User: A glutamate on a helix of this Bacillales N-acetyltransferase meets both a tyrosine and a lysine of an antibody Fv. What surrounds it?

Target: MKRIREAKEVDMEVVYMMGYDVWGENISSQDYIAMCNESSKYKRGIWYALEESNTKNLLCSLIVYKLNPSENMIVRGIGSIATPKPLRNRGYASFLIKEVINQLERNDQCDLIFFV

Starting Fv: VH: QVQLPESGPRLVKPSETLSLTCSVSGEPGKGSVAYETWIRQHPGKGLEWIGNILGSSNTKYSPSLKTRLTISIDTSKNQFYLRLNSATAADTAVYYCARQISEFSPYLRKTPRMDVWGQGTTVTVSS VL: DIVMTQSPLSLPVTPGEPASISCRSSQSLDASTGNTYLDWYLQKPGQSPQLLIYLASNRASGVPDRFSGSGSGTYFTLKISRVEAEDVGVYYCMQTYESPYTFGQGTKVEIK

Predicted complex (target, then binder):
């Protein structure tokens, strides 16, 4: 059974490491994580993760940003979608994206959702 | 391995800066991270985590010390430093360095261990 | 800050007998992947602390089988199945769930 949830502070190193082989390009793991911890862009978003109920493993993650729209529009941005390397190509990213979009449309009354 | 500062017991005068150095033997492997950590123990008291550093500049400090505390690293020398400004008698303690290694499995199970400690440096703050 | 509370604070023991030390945290230390961010240390007289147990139940390298850790959530136990004279010292639990990382007050184990 899979569920989505907001990532907690204790999850964040695992979340960041999901993209290390793609975005970390020959820097050390600790420098990569330090950069992520210090990112002002990431501090403006809310991280979501797909969790497997039995193992509690995190299968995929993404960040949602509240974008600054015109006065009458509610806009969200989805970015930094990542899956642990051995778990890729199993539909986890698509599942997480669909569930997050459904939640945003239902709960936030979004006019637009962008991929950033 | 984590190694202690190179000198023995230190005497520091009140209002001066306490400075300590800890040497370590190398970088962690790829897929692992190392937090270089300072912990102190007041005479006859328990252990107090005081701060750490990740990478070249990502620090976390105990809230009670953070206005006076600086932790830094010189990766070319494999050395980490503690500076505690405006020392008082309350800073008298044994200061330990320690290294926490977190390994990540391919499925990203994180396994942190702080299993390497220095021998400790006694610091006395006294007029 | 997560408060760690140990019991008992003093534990006189007879060699050959079992011993048990408890630790409570002010919030759950359970996290993703089933990890529980609770460690146990022993500080023998005149020595640096040494890691005994990490992630609540894993023995560190070189730690004898007589030491075991258990627990999850907010309640944790370190057990020594048969205490030996070399086991004297102060035992600490420590959480690494969130900074500032915090220790229990310590449990002094000594031969009675």
């Amino acid at each position: 059974m899979k569920r989505i949830r907001e990532a907690k502070e204790v999850d964040m190193e695992v979340v960041y490491m999901m993209g290390y082989d793609v975005w970390g390009e020959n820097i050390s793991s600790q420098d990569y994580i330090a950069m992520c911890n210090e990112s002002s862009k990431y501090k403006r978003g809310i991280w979501y993760a797909l969790e497997e109920s039995n193992t509690k493993n995190l299968l995929c993650s993404l960040i949602v940003y509240k974008l600054n729209p015109s006065e009458n529009m509610i806009v969200r941005g989805i970015g930094s979608i990542a899956t642990p390397k051995p778990l890729r190509n199993r539909g986890y990213a698509s599942f997480l994206i669909k569930e997050v979009i459904n939640q945003l449309e239902r709960n936030d009354q979004c006019d637009l959702i962008f991929f950033v | 391995q984590v190694q202690l500062p190179e000198s023995g017991p230190r005497l520091v005068k009140p209002s001066e800066t306490l400075s300590l150095t800890c040497s370590v033997s190398g970088e962690p492997g790829k897929g692992s991270v190392a937090y270089e950590t300072w912990i102190r123990q007041h005479p006859g008291k328990g252990l107090e985590w005081i701060g750490n550093i990740l990478g070249s500049s990502n620090t976390k400090y105990s809230p009670s010390l953070k206005t006076r505390l600086t932790i830094s690293i010189d990766t070319s020398k494999n050395q980490f430093y503690l500076r505690l400004n405006s020392a008082t008698a309350a800073d008298t303690a044994v200061y330990y360095c320690a290294r926490q290694i977190s390994e990540f499995s391919p499925y990203l199970r994180k396994t942190p261990r702080m299993d390497v400690w220095g021998q400790g440096t006694t610091v006395t703050v006294s007029s | 800050d997560i408060v760690m509370t140990q019991s008992p604070l003093s534990l006189p023991v007879t060699p050959g007998e079992p011993a048990s030390i408890s630790c409570r945290s002010s919030q759950s230390l359970d996290a993703s992947t089933g990890n529980t961010y609770l460690d146990w240390y022993l500080q023998k007289p005149g020595q640096s602390p040494q890691l005994l147990i990490y992630l609540a139940s894993n023995r560190a390298s070189g730690v004898p089988d007589r030491f075991s850790g258990s627990g999850s959530g907010t309640y944790f136990t370190l057990k020594i199945s048969r205490v030996e004279a070399e086991d004297v010292g102060v035992y600490y639990c420590m959480q690494t769930y969130e900074s500032p990382y915090t220790f229990g007050q310590g449990t002094k184990v000594e031969i009675k």

Expert: That is target E13, held by heavy Y35 and K110, with numbering sequential along each chain. Heavy F104 lies alongside, against target V14, M17 and I33, while the light chain reaches target V10 and the loop around K56. All structures and binding effects here are computed, not measured.

User: Heavy G31 only grazes target S29. What happens to affinity with heavy G31D?

Expert: Predicted affinity falls sharply, so the starting design remains the current lead. The aspartate merely brushes target Y20 and S29, and heavy F104 loses target V14. The loop may need glycine's flexibility or small size.

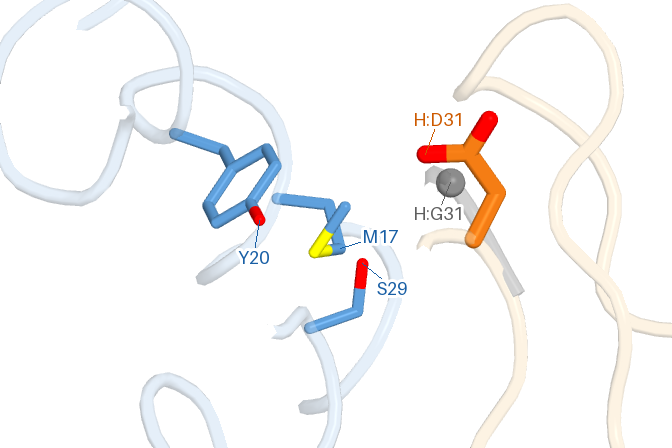
Heavy G31D near target M17, Y20 and S29, with the old side chain gray, the new one orange and target residues blue. Each close-up shows one of several predicted models, with close polar atoms joined by dashes; the text counts only contacts that most of the models share.

User: Heavy T111 has no steady contact, and light A31 rests on target V10. Would heavy T111G with light A31G be a gain or a loss?

Expert: Neither, by prediction, and neither mutation is kept. Light G31 leaves target V10, and heavy G111 stays out of contact. A new salt bridge from heavy R109 to target E13 may offset lost packing.

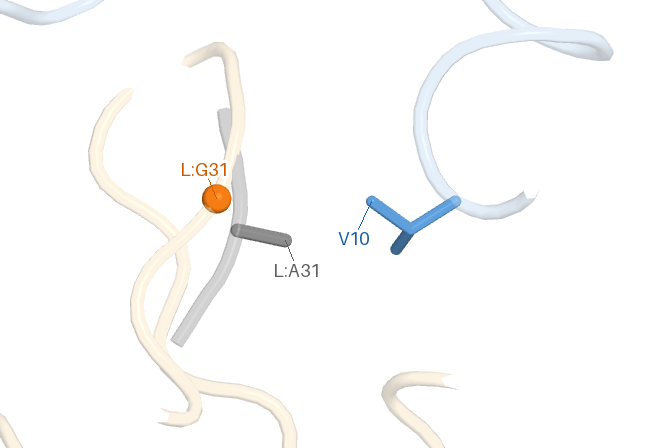
Light A31G beside target V10.

User: Light T33 shares a backbone hydrogen bond with target K56. How would a candidate carrying light T33A fare?

Expert: Likely better, and it becomes the current lead. The backbone bond persists, so it does not require threonine. Heavy K30 gains a bond to the backbone of target E25, but the local contacts do not explain the improvement.

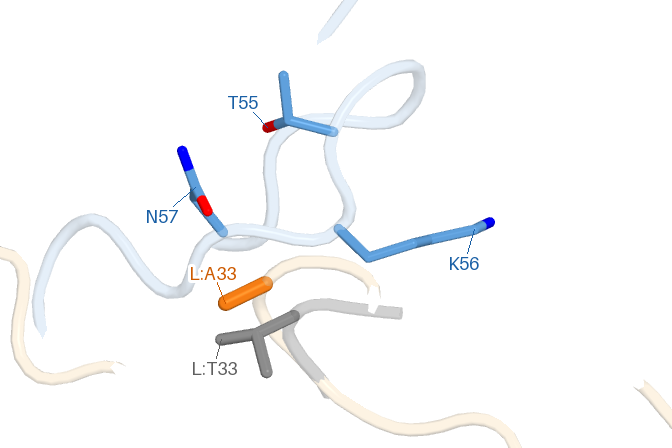
Light T33A beside target T55, K56 and N57.

User: Heavy V33 touches target S29, Q30 and I33, and heavy K110 forms a salt bridge with target E13. How do you rate heavy V33I with K110N?

Expert: Harmful, most likely. The isoleucine adds contact with target E13, while the asparagine hydrogen-bonds to that glutamate and touches target V14. Losing the charge pair is a plausible cause, though the mutations are not separated.

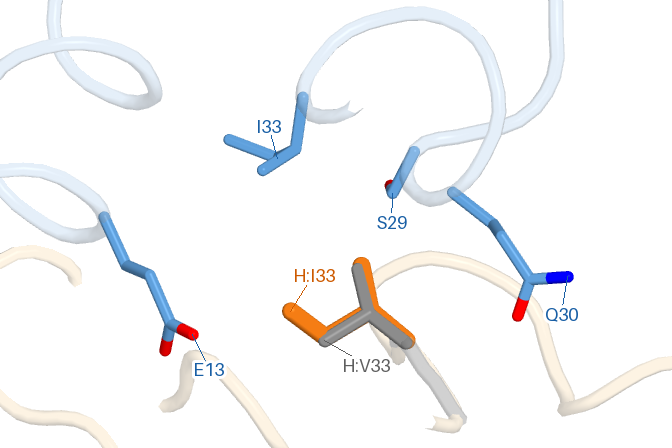
Heavy V33I among target E13, S29, Q30 and I33.

User: Heavy Y35 lies against target E13 and hydrogen-bonds to it, while light A33 bonds to the backbone of target K56. Is heavy Y35H with light A33T worse than the current lead?

Expert: Yes, it is predicted to be worse. Histidine keeps the hydrogen bond but loses the packing, and light T33 trades its backbone bond for contact with target L58. Either could matter, especially as the threonine undoes an earlier gain.

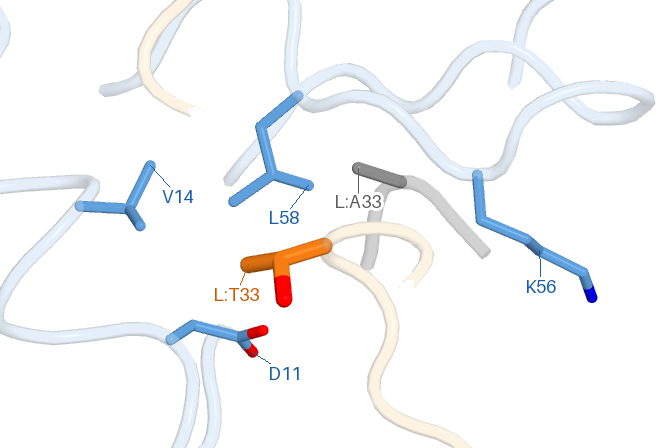
Light A33T near target D11, V14, K56 and L58, with the old binder laid onto the new pose.

User: Heavy N58 hydrogen-bonds to target N37 and E38, and heavy S102 hardly reaches target E13. What happens to affinity with heavy N58S and S102R?

Expert: Predicted affinity holds steady, and the current lead stays. Serine bonds to the same partners, and arginine forms a salt bridge with target E13. Heavy K30, G31 and V33 lose contacts with target E25 or S29, perhaps cancelling any benefit.

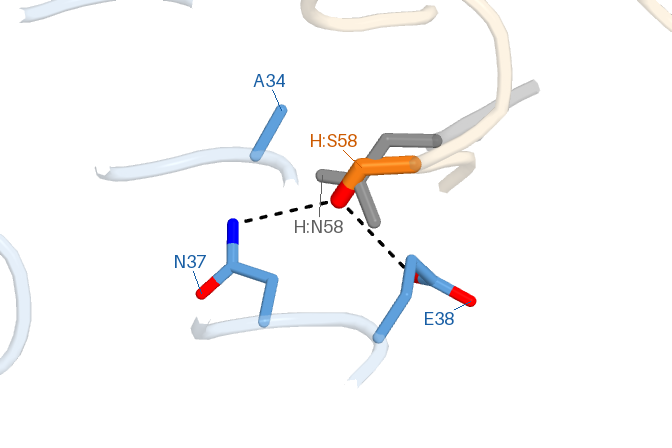
Heavy N58S beside target A34, N37 and E38.

User: Heavy P28 leans on target Q30, and heavy F104 covers target E13, V14 and M17. Would heavy P28D with F104G be a gain or a loss?

Expert: A large predicted loss. The candidate cannot be placed reliably on the target, so its contacts are unknown. Stripping an aromatic ring from a largely hydrophobic patch is a likely cause, although the aspartate may contribute.

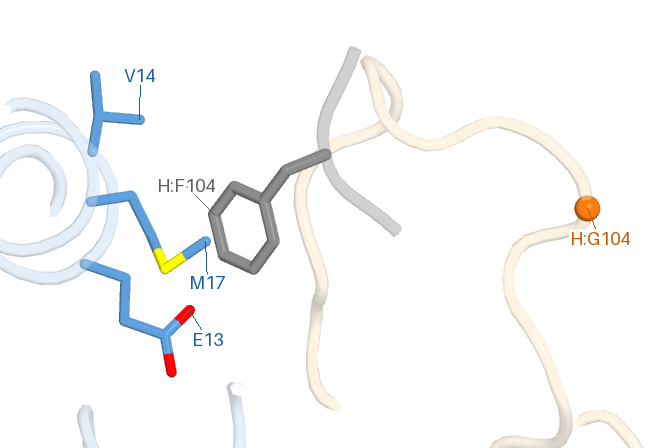
Heavy F104G near target E13, V14 and M17, with the candidate laid onto the earlier design's pose.

User: Heavy G55 skims target Q30, and heavy K110 pairs with target E13. Were the Fv to carry heavy G55H and K110M, how would it fare?

Expert: Likely worse than the current lead. Histidine settles against target Q30, and methionine against target E13 and V14. Methionine has much of lysine's reach without its charge, which again suggests that the salt bridge matters, though the histidine could share the blame.

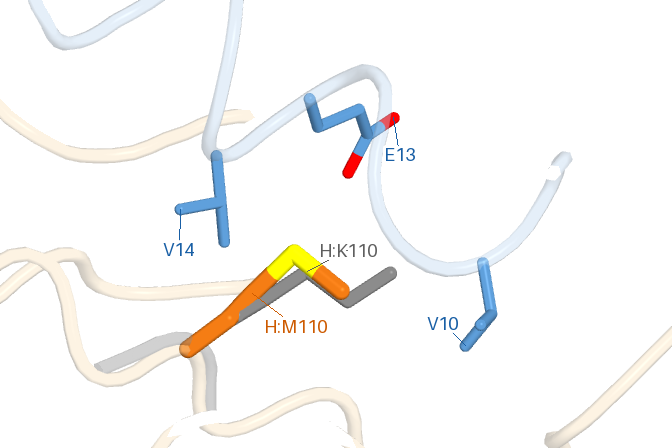
Heavy K110M beside target V10, E13 and V14.

User: Heavy N58 engages target N37 and E38, and light A33 holds the backbone of target K56. Rate heavy N58T together with light A33T.

Expert: Very harmful, most likely. Heavy T58 still bonds to target E38 but no longer to N37. Light T33 keeps its backbone bond and touches target L58, while light G34 loses its bond to target T55. Threonine's branching may fit poorly at either position.

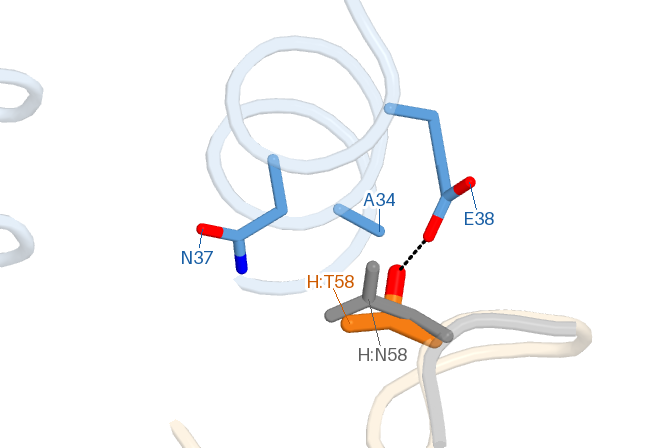
Heavy N58T beside target A34, N37 and E38.

User: Heavy L108 nestles against target M17, M18 and P84. Is the heavy L108G candidate worse at binding?

Expert: No, it is predicted to be about equivalent, and it is not carried forward. Glycine makes only glancing contact with target V14, but heavy P106 now meets target P86. The loop may compensate by shifting.

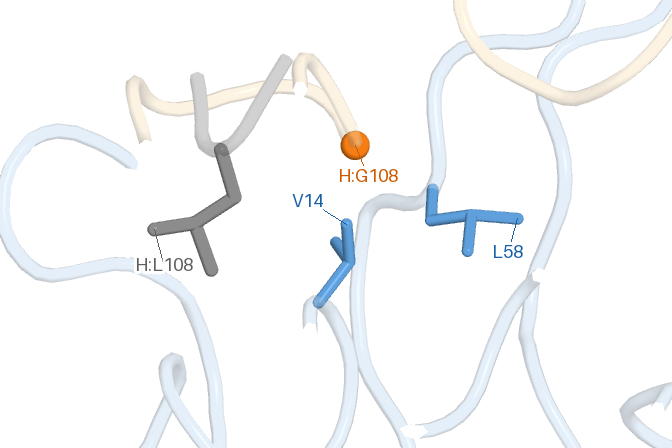
Heavy L108G with target V14 and L58, the old binder laid onto the new pose.

User: Light G34 shares a backbone bond with target T55, and light Y37 sits on target V10. What happens to affinity with light G34R and Y37M?

Expert: Predicted affinity rises, making this the current lead. Arginine keeps the backbone bond, lies along target T55 and bonds to the backbone of target N54. Methionine still covers target V10, whose backbone gains a bond from heavy K110. A fuller grip on the target loop may help, but neither mutation can be credited alone.

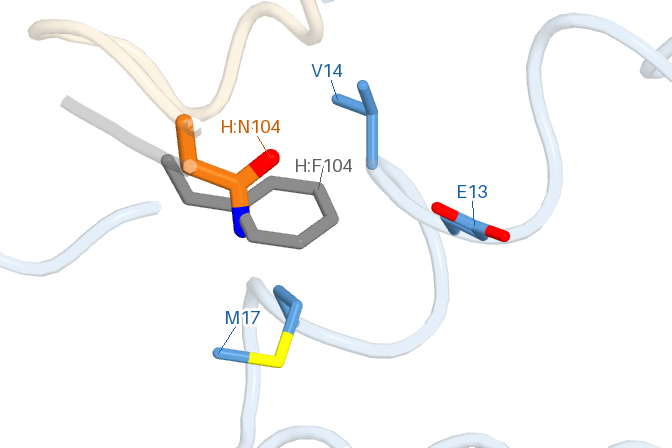
Heavy F104N near target E13, V14 and M17.

User: That follows one candidate we have passed over, made before light G34R and Y37M were added. In its parent, heavy P28 touches target Q30, and heavy F104 touches target E13, V14 and M17. Would heavy P28Y with F104N be a gain or a loss?

Expert: A large predicted loss against that earlier lead, with no trustworthy placement on the target. Small, polar asparagine probably cannot replace the ring, though the proline changes too. Both mutations are discarded, and the next comparison is with the lead carrying light G34R and Y37M.

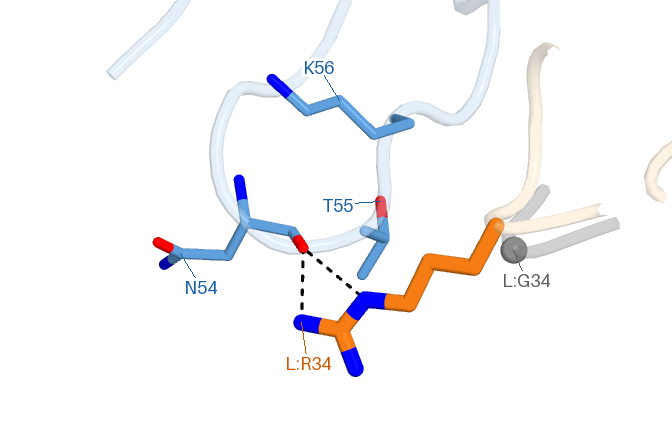
Light G34R beside target N54, T55 and K56.

User: Heavy K30 rests against target Y20, and light S99 bonds to target E9 through backbone and side chain. How would heavy K30R with light S99T fare?

Expert: Likely on par with the current lead, which stays. Arginine adds hydrogen bonds to target Y20 and the E25 backbone, while threonine retains only the side-chain bond to target E9. The effects may cancel, or both may be small.

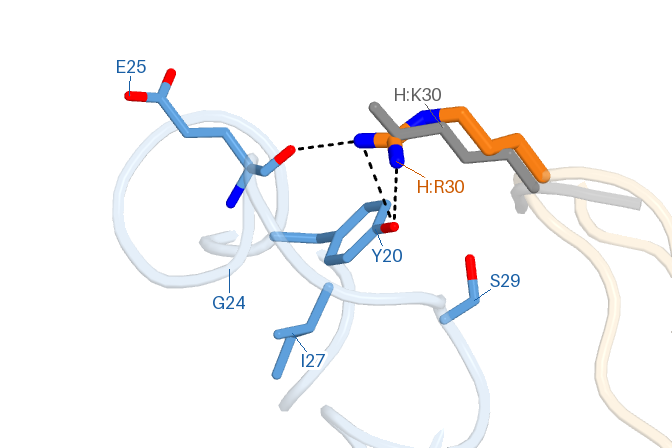
Heavy K30R among target Y20, G24, E25, I27 and S29.

User: Heavy P28 contacts target Q30, and heavy N58 meets target A34, N37 and E38. How do you rate heavy P28V with N58S?

Expert: Beneficial, most likely, and both are kept. Valine scarcely reaches target Q30, serine maintains bonds to target N37 and E38, and the heavy K30 backbone now bonds to target S29. Valine may let that loop resettle, but it is never tried alone, and the serine's earlier pairing is neutral.

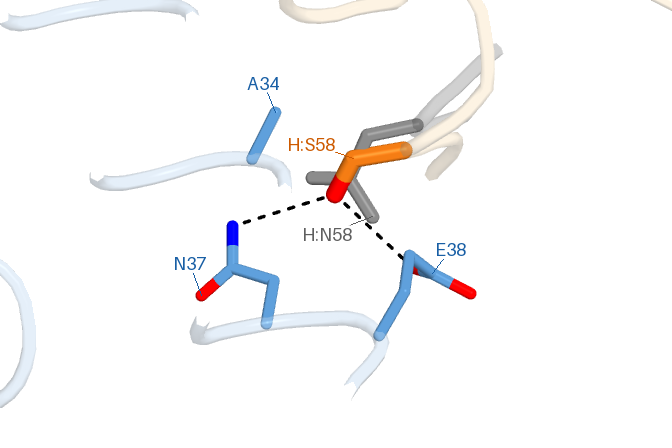
Heavy N58S beside target A34, N37 and E38.

User: Which design is best overall?

Expert: The one carrying heavy P28V and N58S with light T33A, G34R and Y37M, which is predicted to bind far better than the start.

Final Fv: VH: QVQLPESGPRLVKPSETLSLTCSVSGEVGKGSVAYETWIRQHPGKGLEWIGNILGSSSTKYSPSLKTRLTISIDTSKNQFYLRLNSATAADTAVYYCARQISEFSPYLRKTPRMDVWGQGTTVTVSS VL: DIVMTQSPLSLPVTPGEPASISCRSSQSLDASARNTMLDWYLQKPGQSPQLLIYLASNRASGVPDRFSGSGSGTYFTLKISRVEAEDVGVYYCMQTYESPYTFGQGTKVEIK

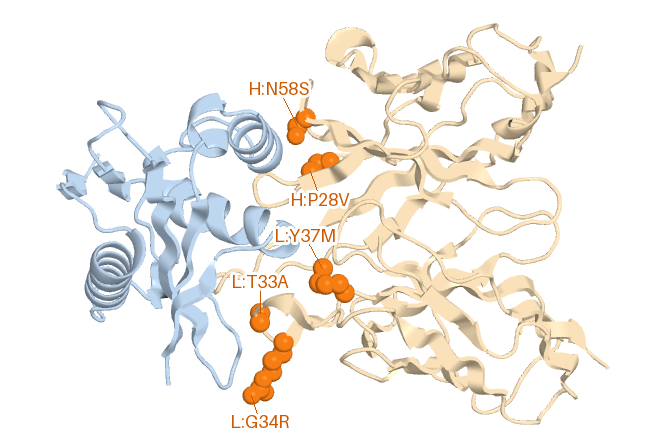
The whole final complex, with the target pale blue, the binder pale orange and side chains that differ from the start as orange spheres.

User: What does this target want from a binder?

Expert: The predictions favor surrounding target E13 with a positive lysine at heavy 110, a hydrogen-bonding tyrosine at heavy 35 and a hydrophobic ring at heavy 104. At heavy 58, serine or asparagine reaches target N37 and E38, with serine favored alongside valine at heavy 28. In the light chain, they favor alanine at 33 and arginine at 34 along the target's N54 to K56 backbone, with methionine at 37 over target V10.

Heavy L108 appears dispensable, and extra hydrogen bonds do not assure a gain. Although most of the evidence comes from paired mutations, the predictions argue against aspartate at heavy 31, threonine at light 33 and possibly heavy 58, an uncharged residue at heavy 110, and losing the ring at heavy 104.